# Changing an antibody Fv against a DUF4144 family protein

Target, a DUF4144 family protein from an unclassified Pseudoalteromonas (possibly a single domain of it): MAKKPYPRLLVLDQSIEFIDSEETFNDSLHGLDEATKRDTFYILEDGQCFDLAGNKVTTLGMAELTALVQQQLIAEGQCCVSKLQLQDVSQAFSLLSEWA

Starting Fv, with heavy (H:) and light (L:) chains each numbered sequentially: VH: EVQLVESGAEVKKPGASVKVSCKASGYTYRVDIIHWVRQAPGQRLEWMGWIIVNIGDTKYSQKFQDRVTITRDTSASTAYMELSSLRSEDTAIYYCARNGSARDPDGKRPKGVQGAYWGQGTLVTVSS VL: QSALTQPASVSGSPGQSITISCTGTSSDIGYSNYVSWFQQHPGKAPKLMLYDVSKRPSGVSSRFSGSKSGNTASLTISGLQAEDEADYYCSSDTSSGLMVFGGGTKLTVL

A model of the two together, with the target as the first chain:
């Protein structure tokens, strides 16, 4: 039985990060101001989105998710991803996981 | 260490198809991209296409897009390039190349390195 | 997408420096931060010498350096050695998410 709360994707300050544990999740959120926390949300493997209080929020569209993933991969020096189009959320998890 | 091992040489008749495999081993950057590049005798390198192995997404050169198909089998750590409707001018060595990773001295995250690793090449000969 | 333009050949004597140019368009070299250079000895697969315009992979001599200005990238090899005799190819990504190679340059060390 897969753990439903992890892995998740953390969307913070227009960046997106793969999070595989509660410890890593809490570390990523440490020291953030309240304005940043209000705009922060996470995405579960089924695509549902939640704010930091655990309230369900509007699901991110594929175009928006694609843009976040592209921006992250470009920041990591990966060429050729400017035309990438995600077809589902599982592709975002696959591309952002720490290990292939 | 990263290694790419391609399938053996092939002799084909015009009009046939060929499928070259490229078995990858070792760690690479988390976005795993494999390119296919060919080189006819005495000629320049020609890029044919790439695949993002993680998700199966592909891009093809306009020259080859009607005849090339790049696929992968993640359970076998293998990418494939299939070229159909072969002609004598398709006689070439076909290489796979895999992106790698590097860290800048002051960088915290690894960066993608295009074309870091190459297979040994597969000679495909097309003759009547 | 047309091949990037490289001189067909260059030559130099041991100890000299040489420069190989790679000229494209605003859609490739002028667009890209991902210009690479490959060395190819006869009968062997290409070897990556520079990536991201000017960065050297581990194990590549500091005699190899790179730069880019406008639509032209350059590979400079200082202190030429006999083993540098090979074919050299540049590559770039394009604004369409494709890749393109240069026509190649044969370096002869005399």
């Amino acid at each position: 039985m897969a753990k439903k709360p992890y892995p998740r994707l953390l969307v913070l300050d227009q960046s997106i990060e793969f999070i595989d544990s509660e410890e890593t999740f809490n570390d990523s959120l440490h020291g953030l101001d309240e304005a940043t926390k209000r705009d922060t949300f996470y995405i579960l493997e089924d695509g549902q989105c939640f704010d930091l209080a655990g309230n369900k929020v509007t699901t991110l569209g594929m175009a928006e998710l694609t843009a976040l993933v592209q921006q992250q991969l470009i920041a990591e020096g990966q060429c050729c991803v400017s035309k990438l189009q995600l077809q589902d959320v599982s592709q975002a998890f696959s591309l952002l996981s720490e290990w292939a | 260490e990263v290694q790419l091992v391609e399938s053996g040489a092939e002799v084909k008749k015009p009009g046939a198809s060929v499928k070259v495999s490229c078995k990858a081993s070792g760690y690479t950057y988390r976005v795993d991209i494999i390119h296919w590049v060919r080189q006819a005798p005495g000629q320049r390198l020609e890029w044919m296409g790439w695949i993002i192995v993680n998700i199966g997404d592909t891009k093809y050169s306009q020259k080859f897009q009607d005849r090339v198909t790049i696929t992968r089998d993640t359970s076998a750590s293998t990418a494939y390039m299939e070229l159909s409707s072969l002609r004598s001018e398709d006689t070439a060595i076909y290489y796979c190349a895999r992106n790698g990773s590097a860290r800048d001295p002051d960088g915290k995250r690894p960066k993608g390195v295009q074309g870091a690793y190459w297979g040994q090449g597969t000679l495909v000969t097309v003759s009547s | 997408q047309s091949a990037l333009t490289q001189p067909a050949s260059v030559s130099g004597s041991p100890g000299q420096s040489i420069t190989i140019s790679c000229t494209g368009t605003s859609s490739d070299i002028g667009y890209s931060n991902y210009v690479s250079w490959f060395q190819q000895h006869p009968g062997k697969a290409p070897k990556l010498m520079l990536y991201d315009v000017s960065k050297r992979p581990s194990g590549v001599s500091s005699r190899f350096s790179g730069s880019k200005s406008g639509n032209t990238a350059s590979l400079t090899i200082s202190g030429l050695q006999a083993e540098d005799e090979a074919d050299y190819y540049c590559s770039s990504d394009t604004s369409s998410g494709l890749m393109v190679f240069g026509g190649g340059t044969k370096l002869t060390v005399l």

Every structure and binding verdict here comes from prediction rather than experiment.

## H:Lys111Arg + L:Tyr34Phe

H:Lys111 in CDR-H3 rests against target Glu76, and L:Tyr34 in CDR-L1 against Gly77 and Cys79 (unprefixed residues are always the target's). Is this variant predicted to be better than its parent, the starting design, or worse, or tied?

Result: Far better, and it becomes the parent. H:Arg111 hydrogen-bonds to the Ala75 backbone and lies against Gly77, while L:Phe34 covers Ile74, Gly77, Gln78 and Cys79. Arginine offers more hydrogen-bond donors, and a ring without a hydroxyl may settle more closely on this loop. Either change could account for the gain.

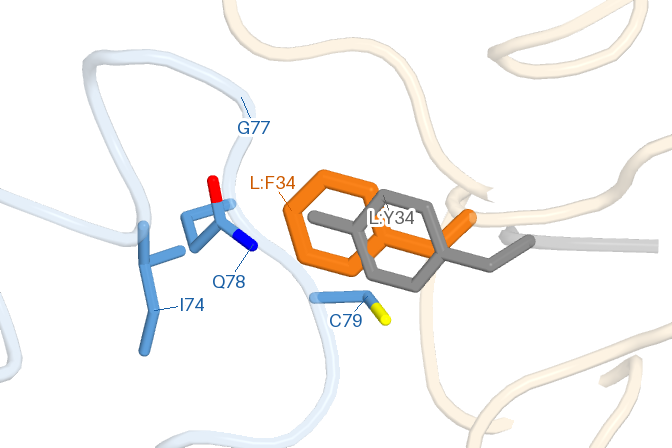
L:Tyr34Phe beside Ile74, Gly77, Gln78 and Cys79, with the old side chain gray, the new one orange and target residues blue. The close-ups each come from a single predicted structure, whose polar contacts are dashed; the text counts only contacts that most of the models share.

## H:Tyr29Phe + L:Asp93Gly

H:Tyr29 in CDR-H1 hydrogen-bonds to Glu76, and L:Asp93 in CDR-L3 sits against Cys79. How do these changes affect predicted affinity?

Result: It decreases, so the parent stays. H:Phe29 has no lasting contact, and L:Gly93 only grazes Cys79 and Cys80. The H:Arg30 bond to the Leu96 backbone and the H:Arg109 salt bridge to Glu98 also go. Both changes remove interacting atoms, but their costs cannot be separated.

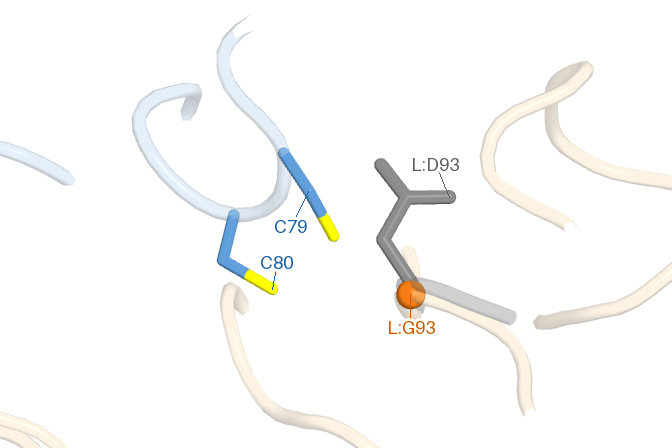
L:Asp93Gly beside Cys79 and Cys80.

## H:Arg30Tyr + L:Phe34Trp

H:Arg30 in CDR-H1 forms a salt bridge with Glu76, bonds to the Leu96 backbone and lies along Leu96 to Glu98. L:Phe34 covers Ile74 and Gly77 to Cys79. Is the variant expected to bind more or less avidly than the parent?

Result: Far less avidly, and both changes are dropped. The complex cannot be modelled reliably. A rigid tyrosine may fit poorly where arginine bends, or tryptophan may crowd the target loop.

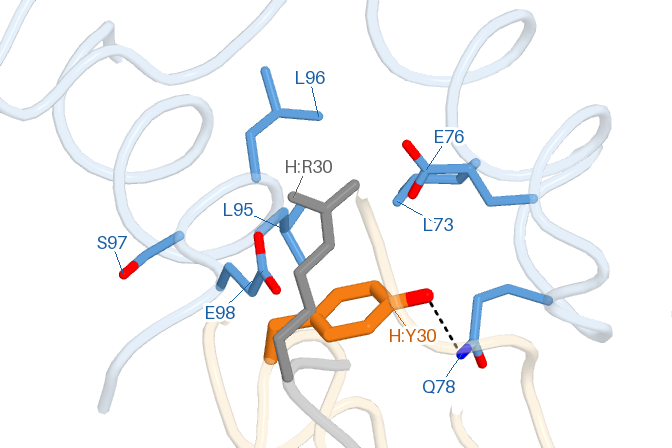
H:Arg30Tyr with Glu76 and Leu95 to Glu98.

## H:Tyr29Glu + H:Arg30Ile

Both old residues engage Glu76, H:Tyr29 by a hydrogen bond and H:Arg30 by a salt bridge; the arginine also runs along Leu96 to Glu98. Do these changes make a better or a worse predicted binder?

Result: A better binder, and the new parent. H:Glu29 has no settled contact, while H:Ile30 leans on Ser97 and Trp99. H:Arg109 gives up its Glu98 salt bridge but gains contact with Glu76 and bonds to the Leu95 and Leu96 backbones. It appears to take over part of H:Arg30's role, which may offset the losses.

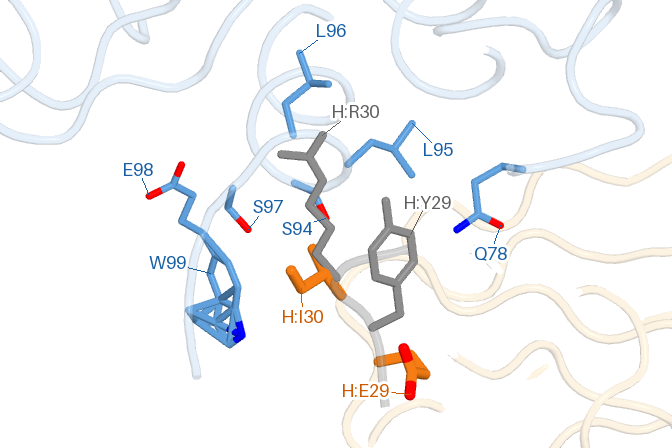
H:Tyr29Glu + H:Arg30Ile with Gln78 and Ser94 to Trp99.

## H:Ile30Pro + H:Val31Ser

In CDR-H1, H:Ile30 touches Ser97 and Trp99, and H:Val31 touches Gln78 and Leu95. Does the variant's predicted binding match, exceed or fall short of the parent's?

Result: It falls far short and is discarded. H:Pro30 only brushes Ser97, and H:Ser31 only brushes Gln78. H:Asn54 loses Leu95, and H:Arg109 loses its Leu95 bond and its packing against Glu76. Proline may distort the loop, and serine offers Leu95 little nonpolar surface.

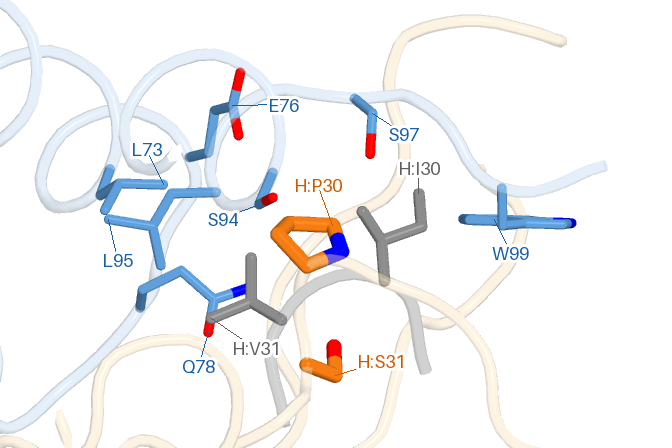
H:Ile30Pro + H:Val31Ser with Gln78, Leu95, Ser97 and Trp99.

## H:Arg111Tyr + L:Phe34Ile

H:Arg111 bonds to the Ala75 backbone and contacts Glu76 and Gly77, while L:Phe34 covers Ile74 and Gly77 to Cys79. Is the prediction better, worse or a tie?

Result: Far worse, with no dependable binding pose, so the parent stands. Tyrosine lacks arginine's charge and multiple donors, and branched isoleucine probably cannot cover the loop as a flat ring does.

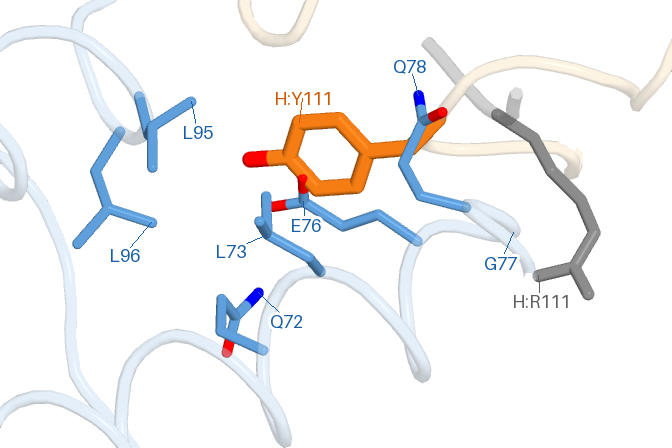
H:Arg111Tyr laid onto the parent's pose, near Glu76, Gly77 and Gln78.

## H:Val31Ser + H:Gln114Ile

H:Val31 contacts Gln78 and Leu95. H:Gln114 in CDR-H3 bonds to the Gly77 backbone and touches Cys79. What happens to the computed affinity?

Result: It drops sharply, and neither change is kept. The variant's placement is uncertain. Isoleucine's side chain cannot make glutamine's hydrogen bond. H:Val31Ser now appears in two poor variants, which casts suspicion on it, though it is never tested alone.

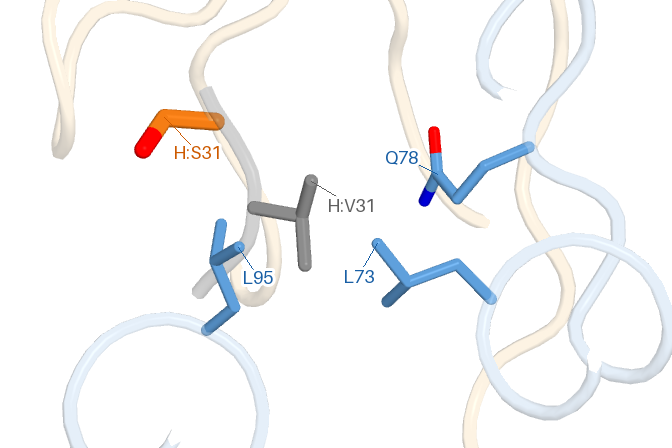
H:Val31Ser laid onto the parent's pose, near Leu73, Gln78 and Leu95.

## H:Pro110Ile + H:Gln114Arg

H:Pro110 in CDR-H3 just skims Glu76, while H:Gln114 engages the Gly77 backbone and Cys79. Should we expect more avid or less avid binding?

Result: Much less avid; no credible complex emerges, and the parent stays. Proline may hold CDR-H3 in shape, and arginine may be too long for glutamine's place beside the target loop.

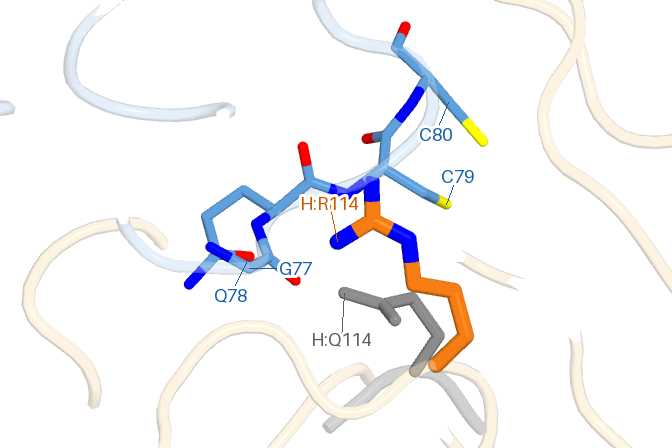
H:Gln114Arg laid onto the parent's pose, near Gly77 to Cys80.

## H:His35Leu + H:Asp57Asn

H:His35 in CDR-H1 lightly touches Cys80, and H:Asp57 in CDR-H2 bonds to the Gln85 backbone. Is the modelled binder improved or weakened?

Result: Greatly weakened, and the pair is dropped. No trustworthy pose is found. Asparagine may accept the backbone hydrogen bond less well than aspartate, or leucine may disturb packing beneath the binder's loops.

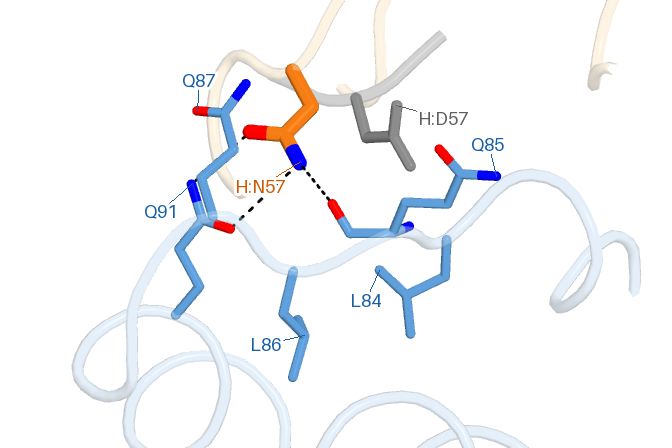
H:Asp57Asn with Leu84 to Gln87 and Gln91.

## H:Ile30Arg + H:Ile34Val

H:Ile30 rests on Ser97 and Trp99, while H:Ile34, also in CDR-H1, makes no regular target contact. Does predicted binding equal, exceed or trail the parent's?

Result: It exceeds it, and this variant becomes the parent. H:Arg30 regains the Glu76 salt bridge, bonds to the Leu95 and Ser97 backbones and lies along Leu96 to Trp99. L:Tyr31 gains a bond to Ser82, while H:Arg109 releases Leu95 and Leu96.

Arginine's contacts look favorable, yet an earlier variant improved on losing it, so context seems to matter. It now sits alongside H:Glu29 and H:Val34, which have no persistent target contact but may reshape the loop.

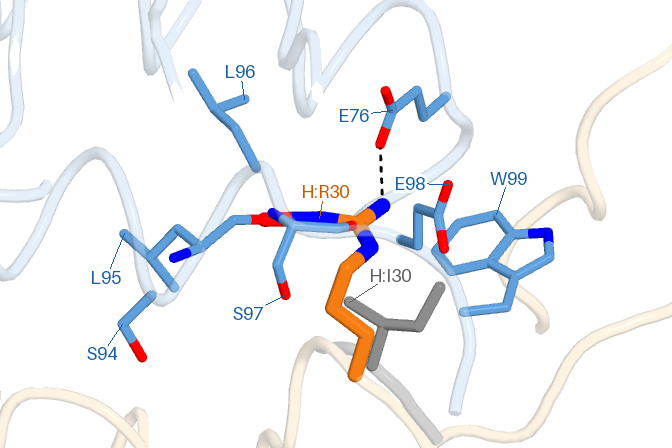
H:Ile30Arg with Glu76 and Ser94 to Trp99.

## H:Arg111Lys + H:Val113Phe

H:Arg111 bonds to the Ala75 backbone and lies against Gly77, which H:Val113 in CDR-H3 only brushes. Better, worse or tied in the prediction?

Result: Far worse, with no reliable pose, and the parent remains. Lysine keeps the charge but may not reproduce arginine's backbone bond, and phenylalanine may crowd Gly77.

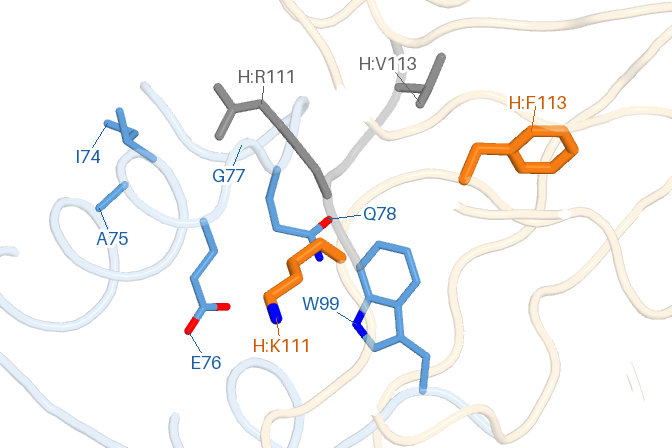
H:Arg111Lys + H:Val113Phe with Ile74 to Gln78 and Trp99.

## L:Ser95Phe + L:Ser96Asn

These CDR-L3 serines make glancing contacts, L:Ser95 with Ser82 and Lys83, and L:Ser96 with Lys83. Which way does predicted affinity move, if at all?

Result: It decreases, so the serines stay. The backbones of L:Phe95 and L:Gly97 bond to Ser82, and H:Gln114 bonds to Gln78, while L:Asn96 remains marginal. In CDR-H2, H:Ile52 loses Leu84, H:Ile55 its bond to Gln91, and H:Asp57 trades its Gln85 bond for contact with Leu84. The new bonds seem to come at that loop's expense.

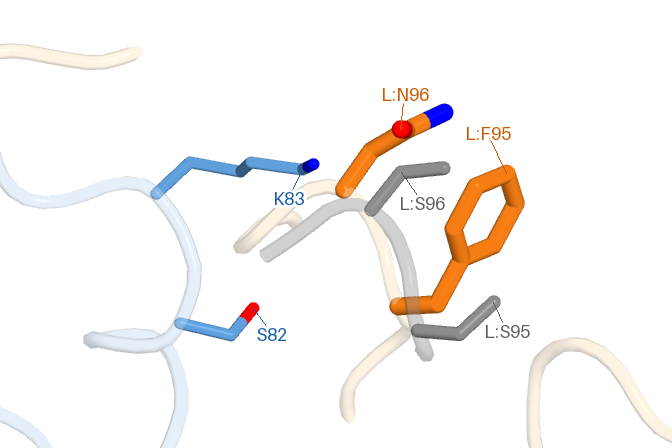
L:Ser95Phe + L:Ser96Asn beside Ser82 and Lys83.

## L:Gly97Leu + L:Leu98Tyr

In CDR-L3, L:Gly97 skims Cys80, Ser82 and Lys83, and L:Leu98 skims Cys80. Is binding predicted to become more or less avid?

Result: Far less avid, and the parent is kept. The variant finds no convincing position on the target. Both changes add bulk where there may be little room, and the turn may need glycine's flexibility.

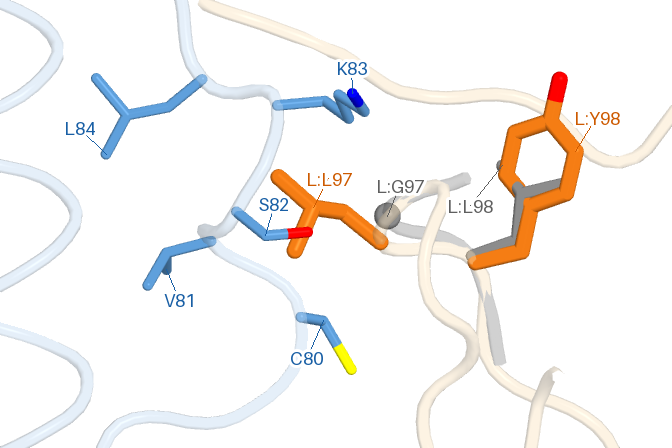
L:Gly97Leu + L:Leu98Tyr laid onto the parent's pose, near Cys80 to Leu84.

## H:Pro110Glu + H:Arg111Lys

H:Pro110 grazes Glu76, while H:Arg111 holds the Ala75 backbone and touches Gly77. Does this pair give a better or a worse computed binder?

Result: A much worse binder, which is discarded. H:Glu110 makes no stable contact, and H:Lys111 only brushes Glu76, Gly77 and Glu98. Glu76 loses both its salt bridge to H:Arg109 and its backbone bond to H:Gly112. CDR-H3 appears to loosen, perhaps through losing proline or arginine, or through repulsion between the glutamates.

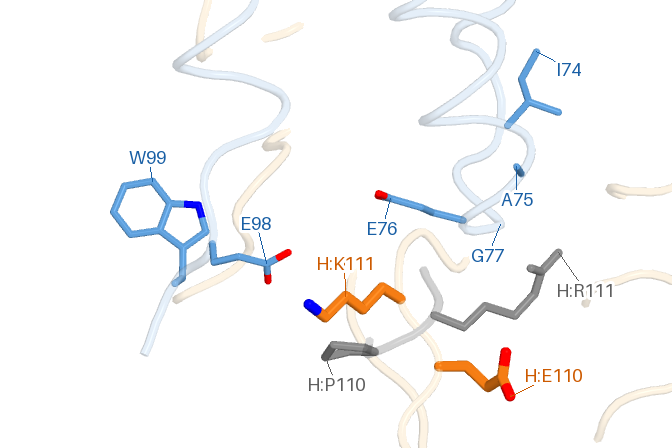
H:Pro110Glu + H:Arg111Lys with Ile74 to Gly77, Glu98 and Trp99.

## H:Ile52Thr + L:Leu98Phe

H:Ile52 in CDR-H2 sits against Leu84, and L:Leu98 lightly touches Cys80. Is the parent's predicted binding retained, surpassed or diminished?

Result: Greatly diminished, with no dependable pose, so the parent stands. Smaller, polar threonine probably covers Leu84 poorly. A ring at L:98 again accompanies a large loss, though its own share is unknown.

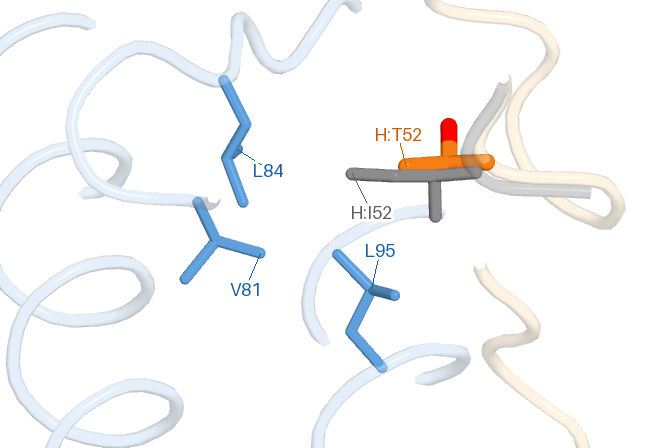
H:Ile52Thr laid onto the parent's pose, near Val81, Leu84 and Leu95.

## H:Arg30Lys + H:Trp50Ile

H:Arg30 pairs with Glu76, bonds to the Leu95 and Ser97 backbones and runs along Leu96 to Trp99. H:Trp50 in CDR-H2 contacts Cys80. Is the predicted outcome better, worse or a tie?

Result: About a tie, and the parent stays. H:Lys30 keeps the salt bridge and bonds to the Leu96 and Ser97 backbones, and H:Ile50 still touches Cys80. Both seem to preserve the essential chemistry, although H:Ile55, H:Asp57 and H:Lys59 lose their bonds to Gln91, Gln85 and Lys83.

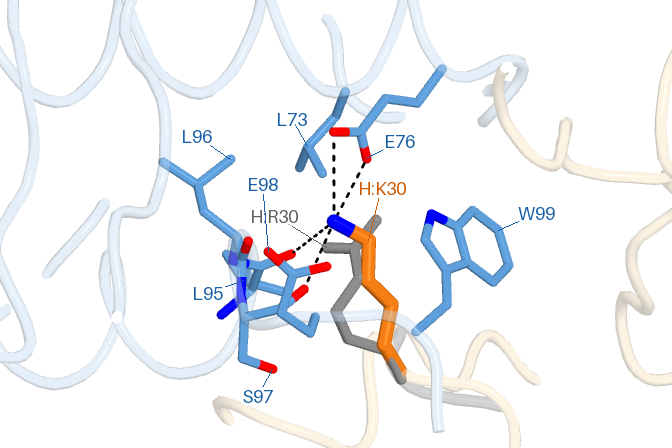
H:Arg30Lys with Glu76 and Leu95 to Trp99.

## The final design

The best design carries H:Tyr29Glu + H:Ile34Val + H:Lys111Arg + L:Tyr34Phe, with H:Arg30 restored. It is predicted to bind far better than the starting design, and its interface is modelled with confidence.

Final sequence: VH: EVQLVESGAEVKKPGASVKVSCKASGYTERVDIVHWVRQAPGQRLEWMGWIIVNIGDTKYSQKFQDRVTITRDTSASTAYMELSSLRSEDTAIYYCARNGSARDPDGKRPRGVQGAYWGQGTLVTVSS VL: QSALTQPASVSGSPGQSITISCTGTSSDIGYSNFVSWFQQHPGKAPKLMLYDVSKRPSGVSSRFSGSKSGNTASLTISGLQAEDEADYYCSSDTSSGLMVFGGGTKLTVL

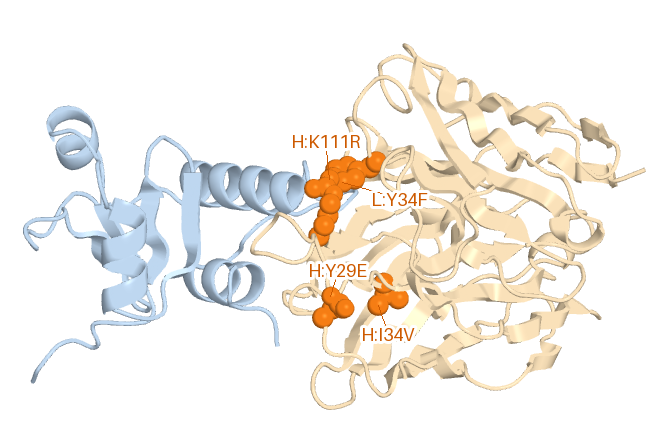
The whole final complex, with the target pale blue, the binder pale orange and side chains that differ from the start as orange spheres.

## What this target wants

The predictions favor positive charge and backbone hydrogen bonds around Glu76. H:Arg109 pairs with Glu76 and Glu17, H:Gly112 bonds to the Glu76 backbone, and H:Arg111 holds the Ala75 backbone. H:30 suits a long, positive side chain that reaches both Glu76 and the Leu95 to Trp99 stretch. Lysine appears acceptable there, and isoleucine works in one context.

Along Ile74 to Cys80, the models favor a plain aromatic ring at L:34, polar H:Gln114 and L:Asp93, and a nonpolar side chain at H:50. Leu84 and Leu95 suit the aliphatic H:Val31, H:Ile52 and H:Ile55, flanked by backbone bonds from H:Asp57 to Gln85 and H:Lys59 to Lys83.

The predictions argue against replacing H:Pro110, H:Arg111 or H:Gln114, putting tyrosine or proline at H:30, making H:31 or H:52 polar, resizing L:Phe34, or adding bulk at the tip of CDR-L3. Because every variant carries paired changes, each of these preferences is an inference.